# Nanobody designs against a Nocardiaceae sensory transduction regulator

Target, a sensory transduction regulator from Nocardiaceae: MSDAAQTLLARTEAALAPLGAVERADDGSLRFEYSGALCSVSAMTLTDGLDVLALTCVLAWDVPASDAVPQRIATLNADIQFGTVLAVDRGETVDVILRYTFPAGGLDDTALTTMVLLVLSATADARETLA

Starting nanobody (both chains are numbered sequentially, with no antibody scheme): QVQLVESGGGLVQAGGSLRLSCVVSGSIDWNTRMGWYRQAPGKQRELVAAINVFGQTRYVDSVKGRFTISKDNAKKTVYLQMNSLKPEDTADYFCNLRNHLTPEPDVWGQGTQVTVSS

All structures and effects on binding described here were predicted by computer, and none was measured.

## 1. p.Leu101Phe

The binder's Leu101, in CDR3, lay against the target's Arg31, Leu38, Ser40 and Thr56. Replacing it with phenylalanine was expected to help, and this design became the reference. The ring kept those neighbors and also reached the target's Cys39 and Val58. A larger, flat side chain probably covered this patch of β-sheet more fully.

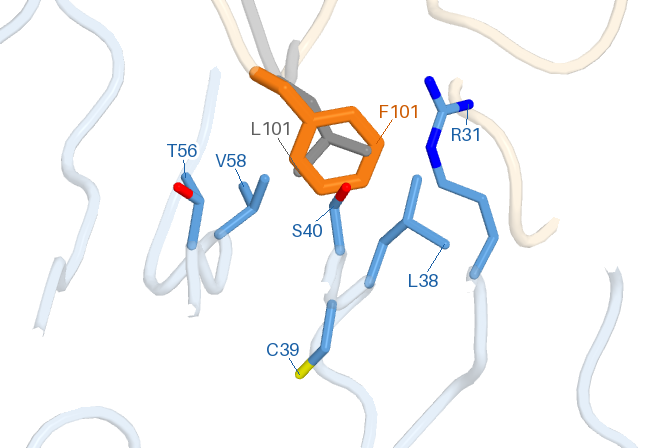
The p.Leu101Phe swap beside target Arg31, Leu38, Cys39, Ser40, Thr56 and Val58, with the old side chain in gray, the new one in orange and target residues in blue. The close-ups each come from a single predicted structure, whose polar contacts are dashed; the text goes by what most predictions agree on, which may be fewer bonds.

## 2. p.Phe101Arg

Arginine took the place of the binder's Phe101, which spanned that patch from target Arg31 to Val58. The change was expected to hurt, so phenylalanine stayed. Arg101 formed a salt bridge with target Asp27 and a hydrogen bond with Ser29, but of the ring's partners it kept only Ser40. These polar links apparently could not make up for uncovering the target's Leu38 and Val58.

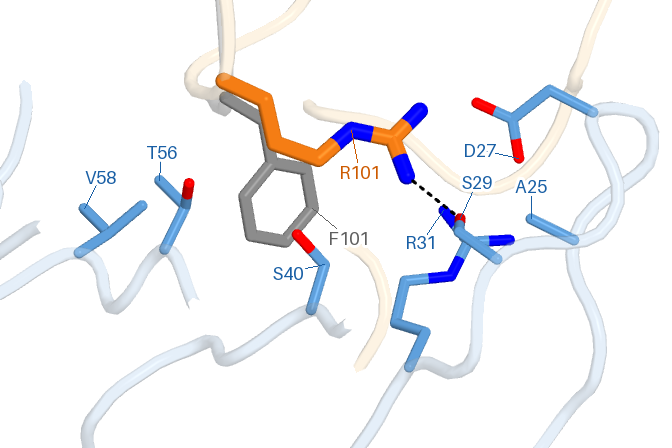
The p.Phe101Arg swap with target Asp27, Ser29, Arg31, Ser40, Thr56 and Val58.

## 3. p.Glu104Ala

Glu104, in the binder's CDR3, only grazed target Arg90. Trimming it to alanine was expected to make little difference, and the reference was kept. Ala104 grazed the same arginine, while the binder's His100 lost contact with target Val58. The glutamate seemed to contribute little.

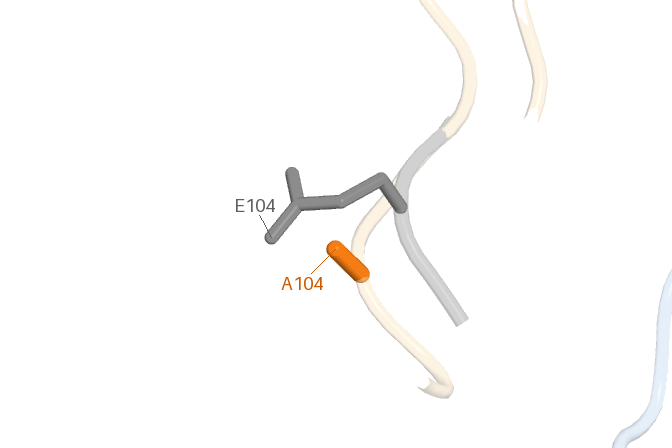
The p.Glu104Ala swap, with no target residue near enough to be drawn.

## 4. p.Pro103Ser

The binder's Pro103, also in CDR3, had no consistent partner on the target. Serine here was expected neither to help nor to hurt, and was not carried forward. It brushed target Val88 and Arg90, probably too lightly to matter.

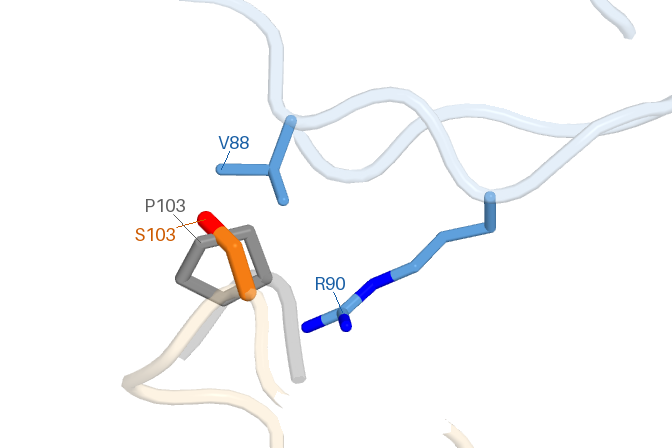
The p.Pro103Ser swap near target Val88 and Arg90.

## 5. p.His100Phe

In the reference, the binder's CDR3 residue His100 rested on target Val58 and Trp61. A swap to phenylalanine was expected to help and gave a new reference. Phe100 kept both contacts and added target Leu38 and Asp95, although the binder's Asn99 lost a backbone hydrogen bond to target Arg90. A nonpolar ring likely suited the leucine, valine and tryptophan around it better than a polar imidazole did.

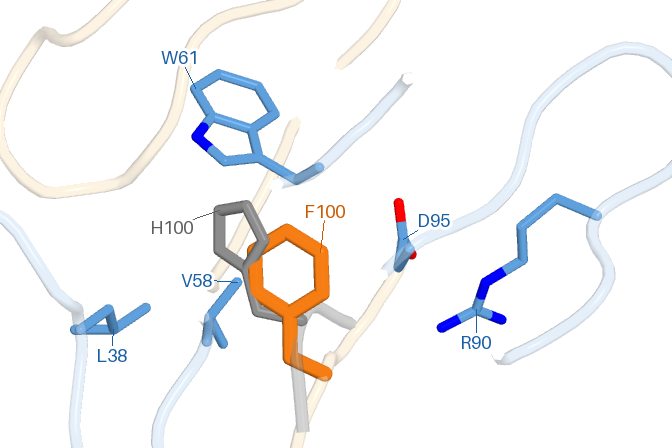
The p.His100Phe swap among target Leu38, Val58, Trp61, Arg90 and Asp95.

## 6. p.Asp106Ile

Asp106, late in the binder's CDR3, made only glancing contact with target Arg90. Isoleucine in its place was expected to hurt a great deal, and the aspartate was retained. Ile106 actually sat more firmly against Arg90, and the binder's Arg98 gained a salt bridge to target Asp95, so the contacts did not explain the result. The aspartate may have supported the loop's shape or offset the positive charge around target Arg90.

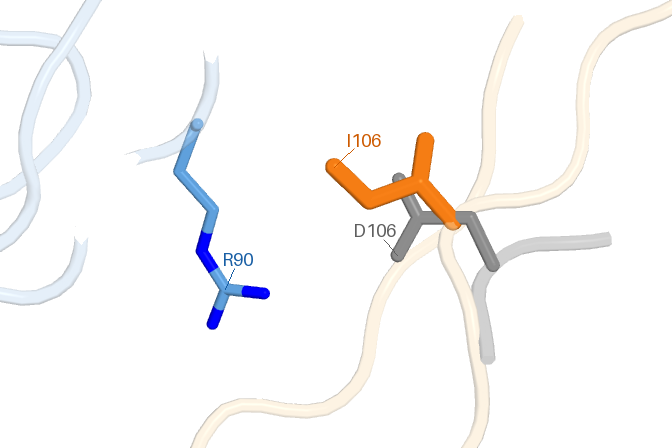
The p.Asp106Ile swap next to target Arg90.

## 7. p.Gln56Asp

The binder's Gln56, in CDR2, hydrogen-bonded to the backbone of target Gly36. With aspartate there, predicted binding was about the same, and the reference stood. Asp56 lost that bond and only skimmed target Trp61, while the binder's Arg58 lost its contact and backbone hydrogen bond with target Asp62. These links were apparently dispensable.

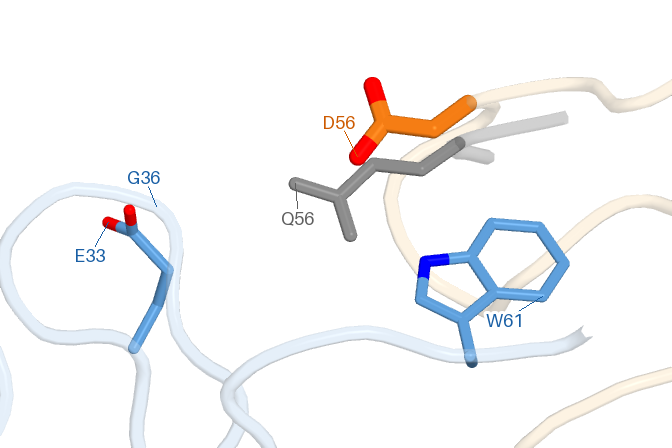
The p.Gln56Asp swap with target Glu33, Gly36 and Trp61.

## 8. p.Ala50Asn

Ala50, in the binder's CDR2, lightly touched target Trp61 and Asp62. Enlarging it to asparagine was expected to hurt badly, so alanine remained. Asn50 pressed against Trp61 and hydrogen-bonded to Asp62, but other contacts shifted. The binder's Arg33 gained a salt bridge to target Asp95 while coming close to the like-charged Arg90, and its Asn99 regained the backbone bond to Arg90. The binder's Phe100 and Phe101 lost target Asp95 and Arg31, respectively. The extra bulk probably disturbed the fit across the interface.

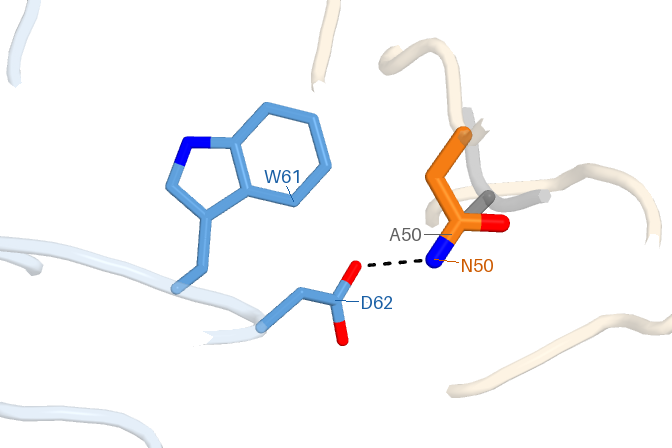
The p.Ala50Asn swap beside target Trp61 and Asp62.

## 9. p.Asp29Tyr

In CDR1, the binder's Asp29 lay against target Asp26 and hydrogen-bonded to its backbone, despite their shared negative charge. Tyrosine was expected to hurt and was not adopted. It found no lasting partner, and the binder's Arg58 lost its hydrogen bond to the backbone of target Asp62. Relieving the charge repulsion seemingly did not compensate for losing a CDR1 attachment point.

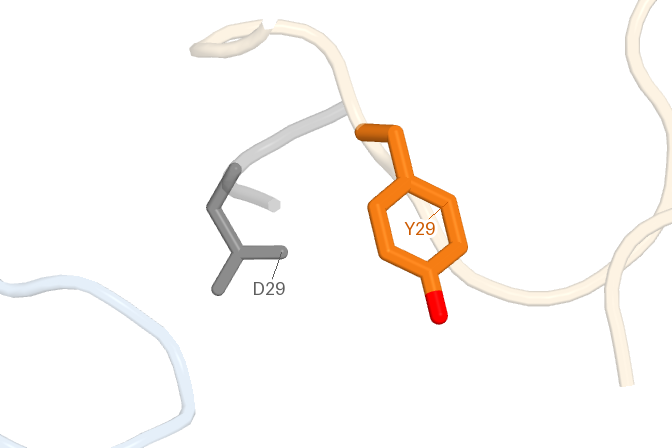
The p.Asp29Tyr swap, with the old binder overlaid on the new pose and no target residue close enough to draw.

## 10. p.Thr57Ser

The binder's Thr57, in CDR2, had marginal contact with target Trp61. Changing it to serine was expected to have little effect, leaving the reference as it was. Ser57 touched Trp61 just as faintly, suggesting that the missing methyl group had done little for the interface.

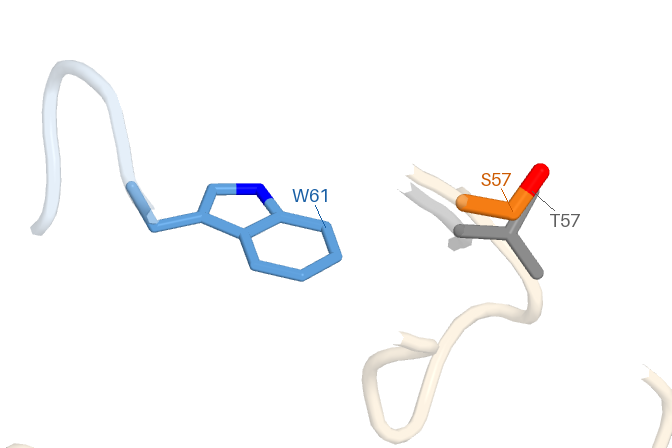
The p.Thr57Ser swap near target Trp61.

## 11. p.Phe54Leu

Phe54, in the binder's CDR2, sat against target Glu33 and Leu38. The swap to leucine was expected to help, and the design took over as the reference. Leu54 had the same partners, so the contacts offered no clear explanation. A smaller, more flexible nonpolar side chain may have settled more easily beside them.

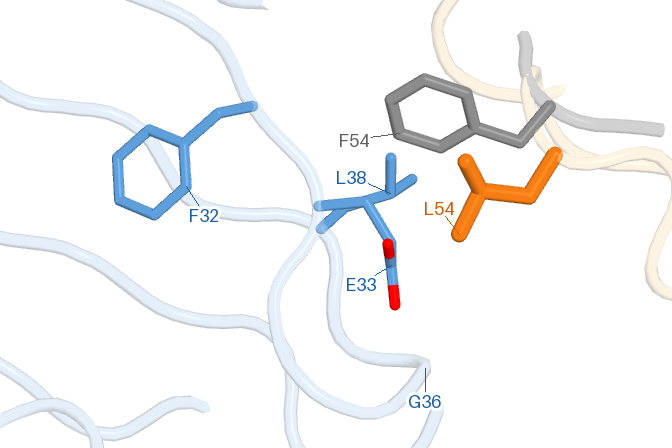
The p.Phe54Leu swap with target Phe32, Glu33, Gly36 and Leu38.

## 12. p.Gln56Asp with Leu54

Aspartate was tried again at binder position 56, where glutamine still hydrogen-bonded to the backbone of target Gly36. Once more it was expected to leave binding essentially unchanged, and glutamine was kept. Asp56 only brushed target Gly36 and Trp61, while the binder's Asn31 gained a hydrogen bond to target Arg31. The bond to Gly36 thus looked optional in both backgrounds.

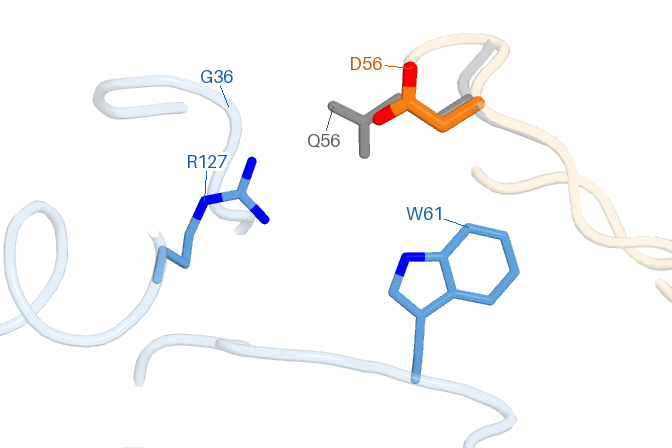
The p.Gln56Asp swap with target Gly36, Trp61 and Arg127.

## 13. p.Arg33Leu

The binder's Arg33, in CDR1, leaned on target Trp61 and formed a salt bridge with Asp62. Leucine was expected to hurt severely, and the reference was unchanged. Leu33 still touched Trp61 but could not pair with the aspartate. The binder's Phe101 also lost target Arg31 and Leu38, and its Leu47 lost a backbone hydrogen bond to target Glu92. New contacts from binder Trp30 to target Cys39 and from binder Arg98 to target Asp95 did not compensate. The Arg33 salt bridge probably helped hold the whole binder in position.

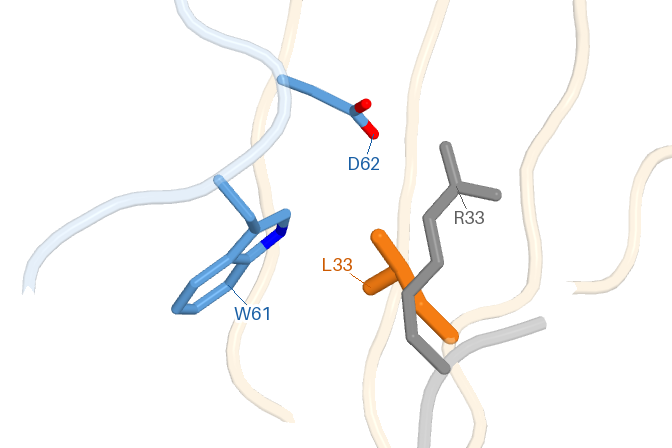
The p.Arg33Leu swap beside target Trp61 and Asp62.

## 14. p.Phe101Tyr

This swap added a hydroxyl to the binder's Phe101, which covered target Arg31, Leu38, Cys39, Ser40, Thr56 and Val58. It was expected to hurt, so Phe101 was retained. Tyr101 lost Leu38 and Val58, though the binder's Asn99 recovered its backbone bond to target Arg90. Accommodating the hydroxyl may have drawn the ring off the most nonpolar part of the patch, which arginine had also left uncovered.

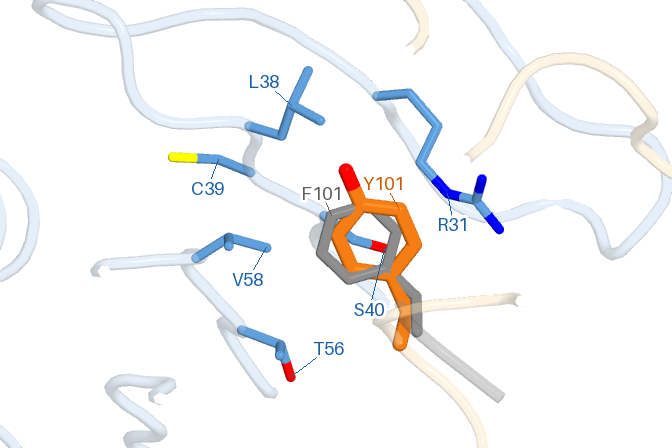
The p.Phe101Tyr swap among target Arg31, Leu38, Cys39, Ser40, Thr56 and Val58.

## 15. p.Ser27Thr and p.Asn31Gly

Two swaps were made together in the binder's CDR1, where Ser27 grazed target Asp26 and Asn31 by then had no regular partner. The pair was expected to help, and both entered the reference. Thr27 still only grazed Asp26, and Gly31 lightly touched target Arg31, which did little to explain the gain. The loop may have adopted a more favorable shape, but neither swap was tested alone, so neither could be given the credit.

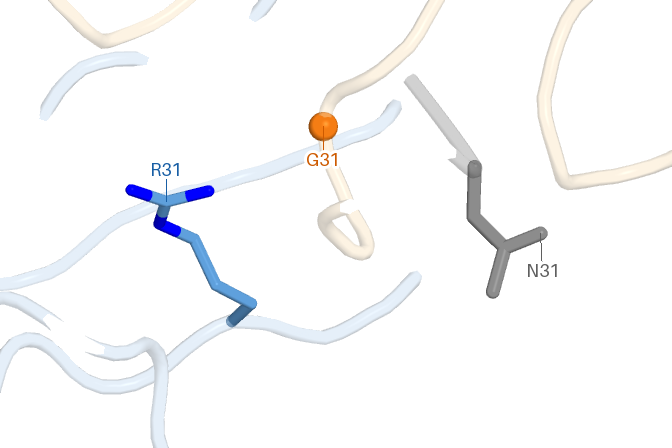
The p.Asn31Gly swap near target Arg31, with the old binder overlaid on the new pose.

## 16. p.Arg98Gly

Arg98, in the binder's CDR3, formed a salt bridge with target Asp62 and lay against target Arg90 despite their like charges. Removing its side chain was expected to hurt, and arginine stayed. Gly98 lost the salt bridge and hardly reached Arg90. The binder's Arg33 picked up contact with target Arg90 and a salt bridge to Asp95, while its Leu47 lost the backbone bond to target Glu92. Pairing with Asp62 was probably worth more than the repulsion cost, although glycine may also have loosened the loop.

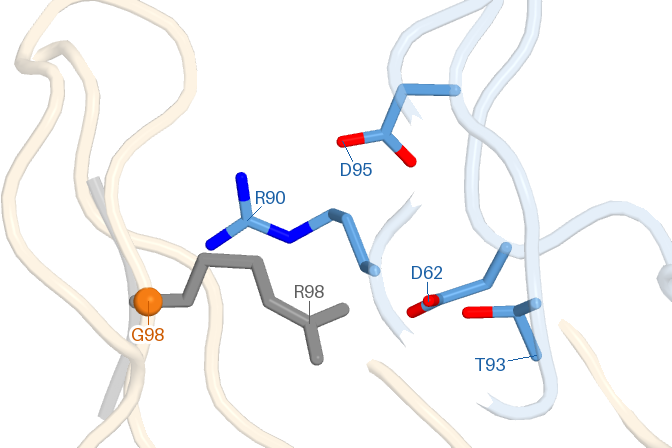
The p.Arg98Gly swap with target Asp62, Arg90, Thr93 and Asp95.

## The best design and what the target favors

The best design was the reference from design 15, carrying p.Ser27Thr, p.Asn31Gly, p.Phe54Leu, p.His100Phe and p.Leu101Phe. It was expected to bind far better than the starting nanobody, and its interface was modelled with confidence.

Final sequence: QVQLVESGGGLVQAGGSLRLSCVVSGTIDWGTRMGWYRQAPGKQRELVAAINVLGQTRYVDSVKGRFTISKDNAKKTVYLQMNSLKPEDTADYFCNLRNFFTPEPDVWGQGTQVTVSS

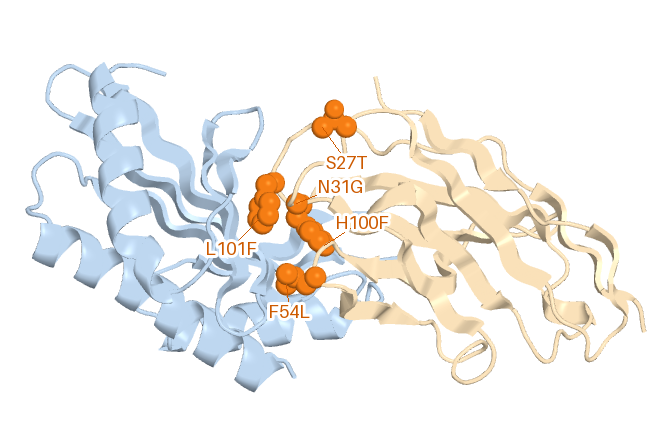
The final complex, with the target in pale blue, the binder in pale orange and the side chains that differ from the start as orange spheres.

The predictions favored nonpolar cover over the target's Leu38, Val58 and Trp61. Phenylalanine was the best residue tried at binder positions 100 and 101, with arginine and tyrosine both disfavored at 101. The binder's Trp30, Asn52, Val53 and Leu54 also met target Leu38. Only position 54 among these was varied, and there leucine was preferred to phenylalanine.

Next to that surface, the predictions favored keeping the binder's Arg33 and Arg98 paired with target Asp62, and a small residue at binder position 50. They also favored the binder's Asp29, which formed a salt bridge with target Arg31 in the final model, its Asp106, for less clear reasons, and Thr27 with Gly31 as a pair. Binder positions 56, 57, 103 and 104 tolerated the swaps tried but gained nothing from them.

Overall, the predictions argued against removing either of those arginines, putting bulky nonpolar side chains in place of the binder's Asp29 or Asp106, crowding position 50, or trading nonpolar cover for a new hydrogen bond or salt bridge.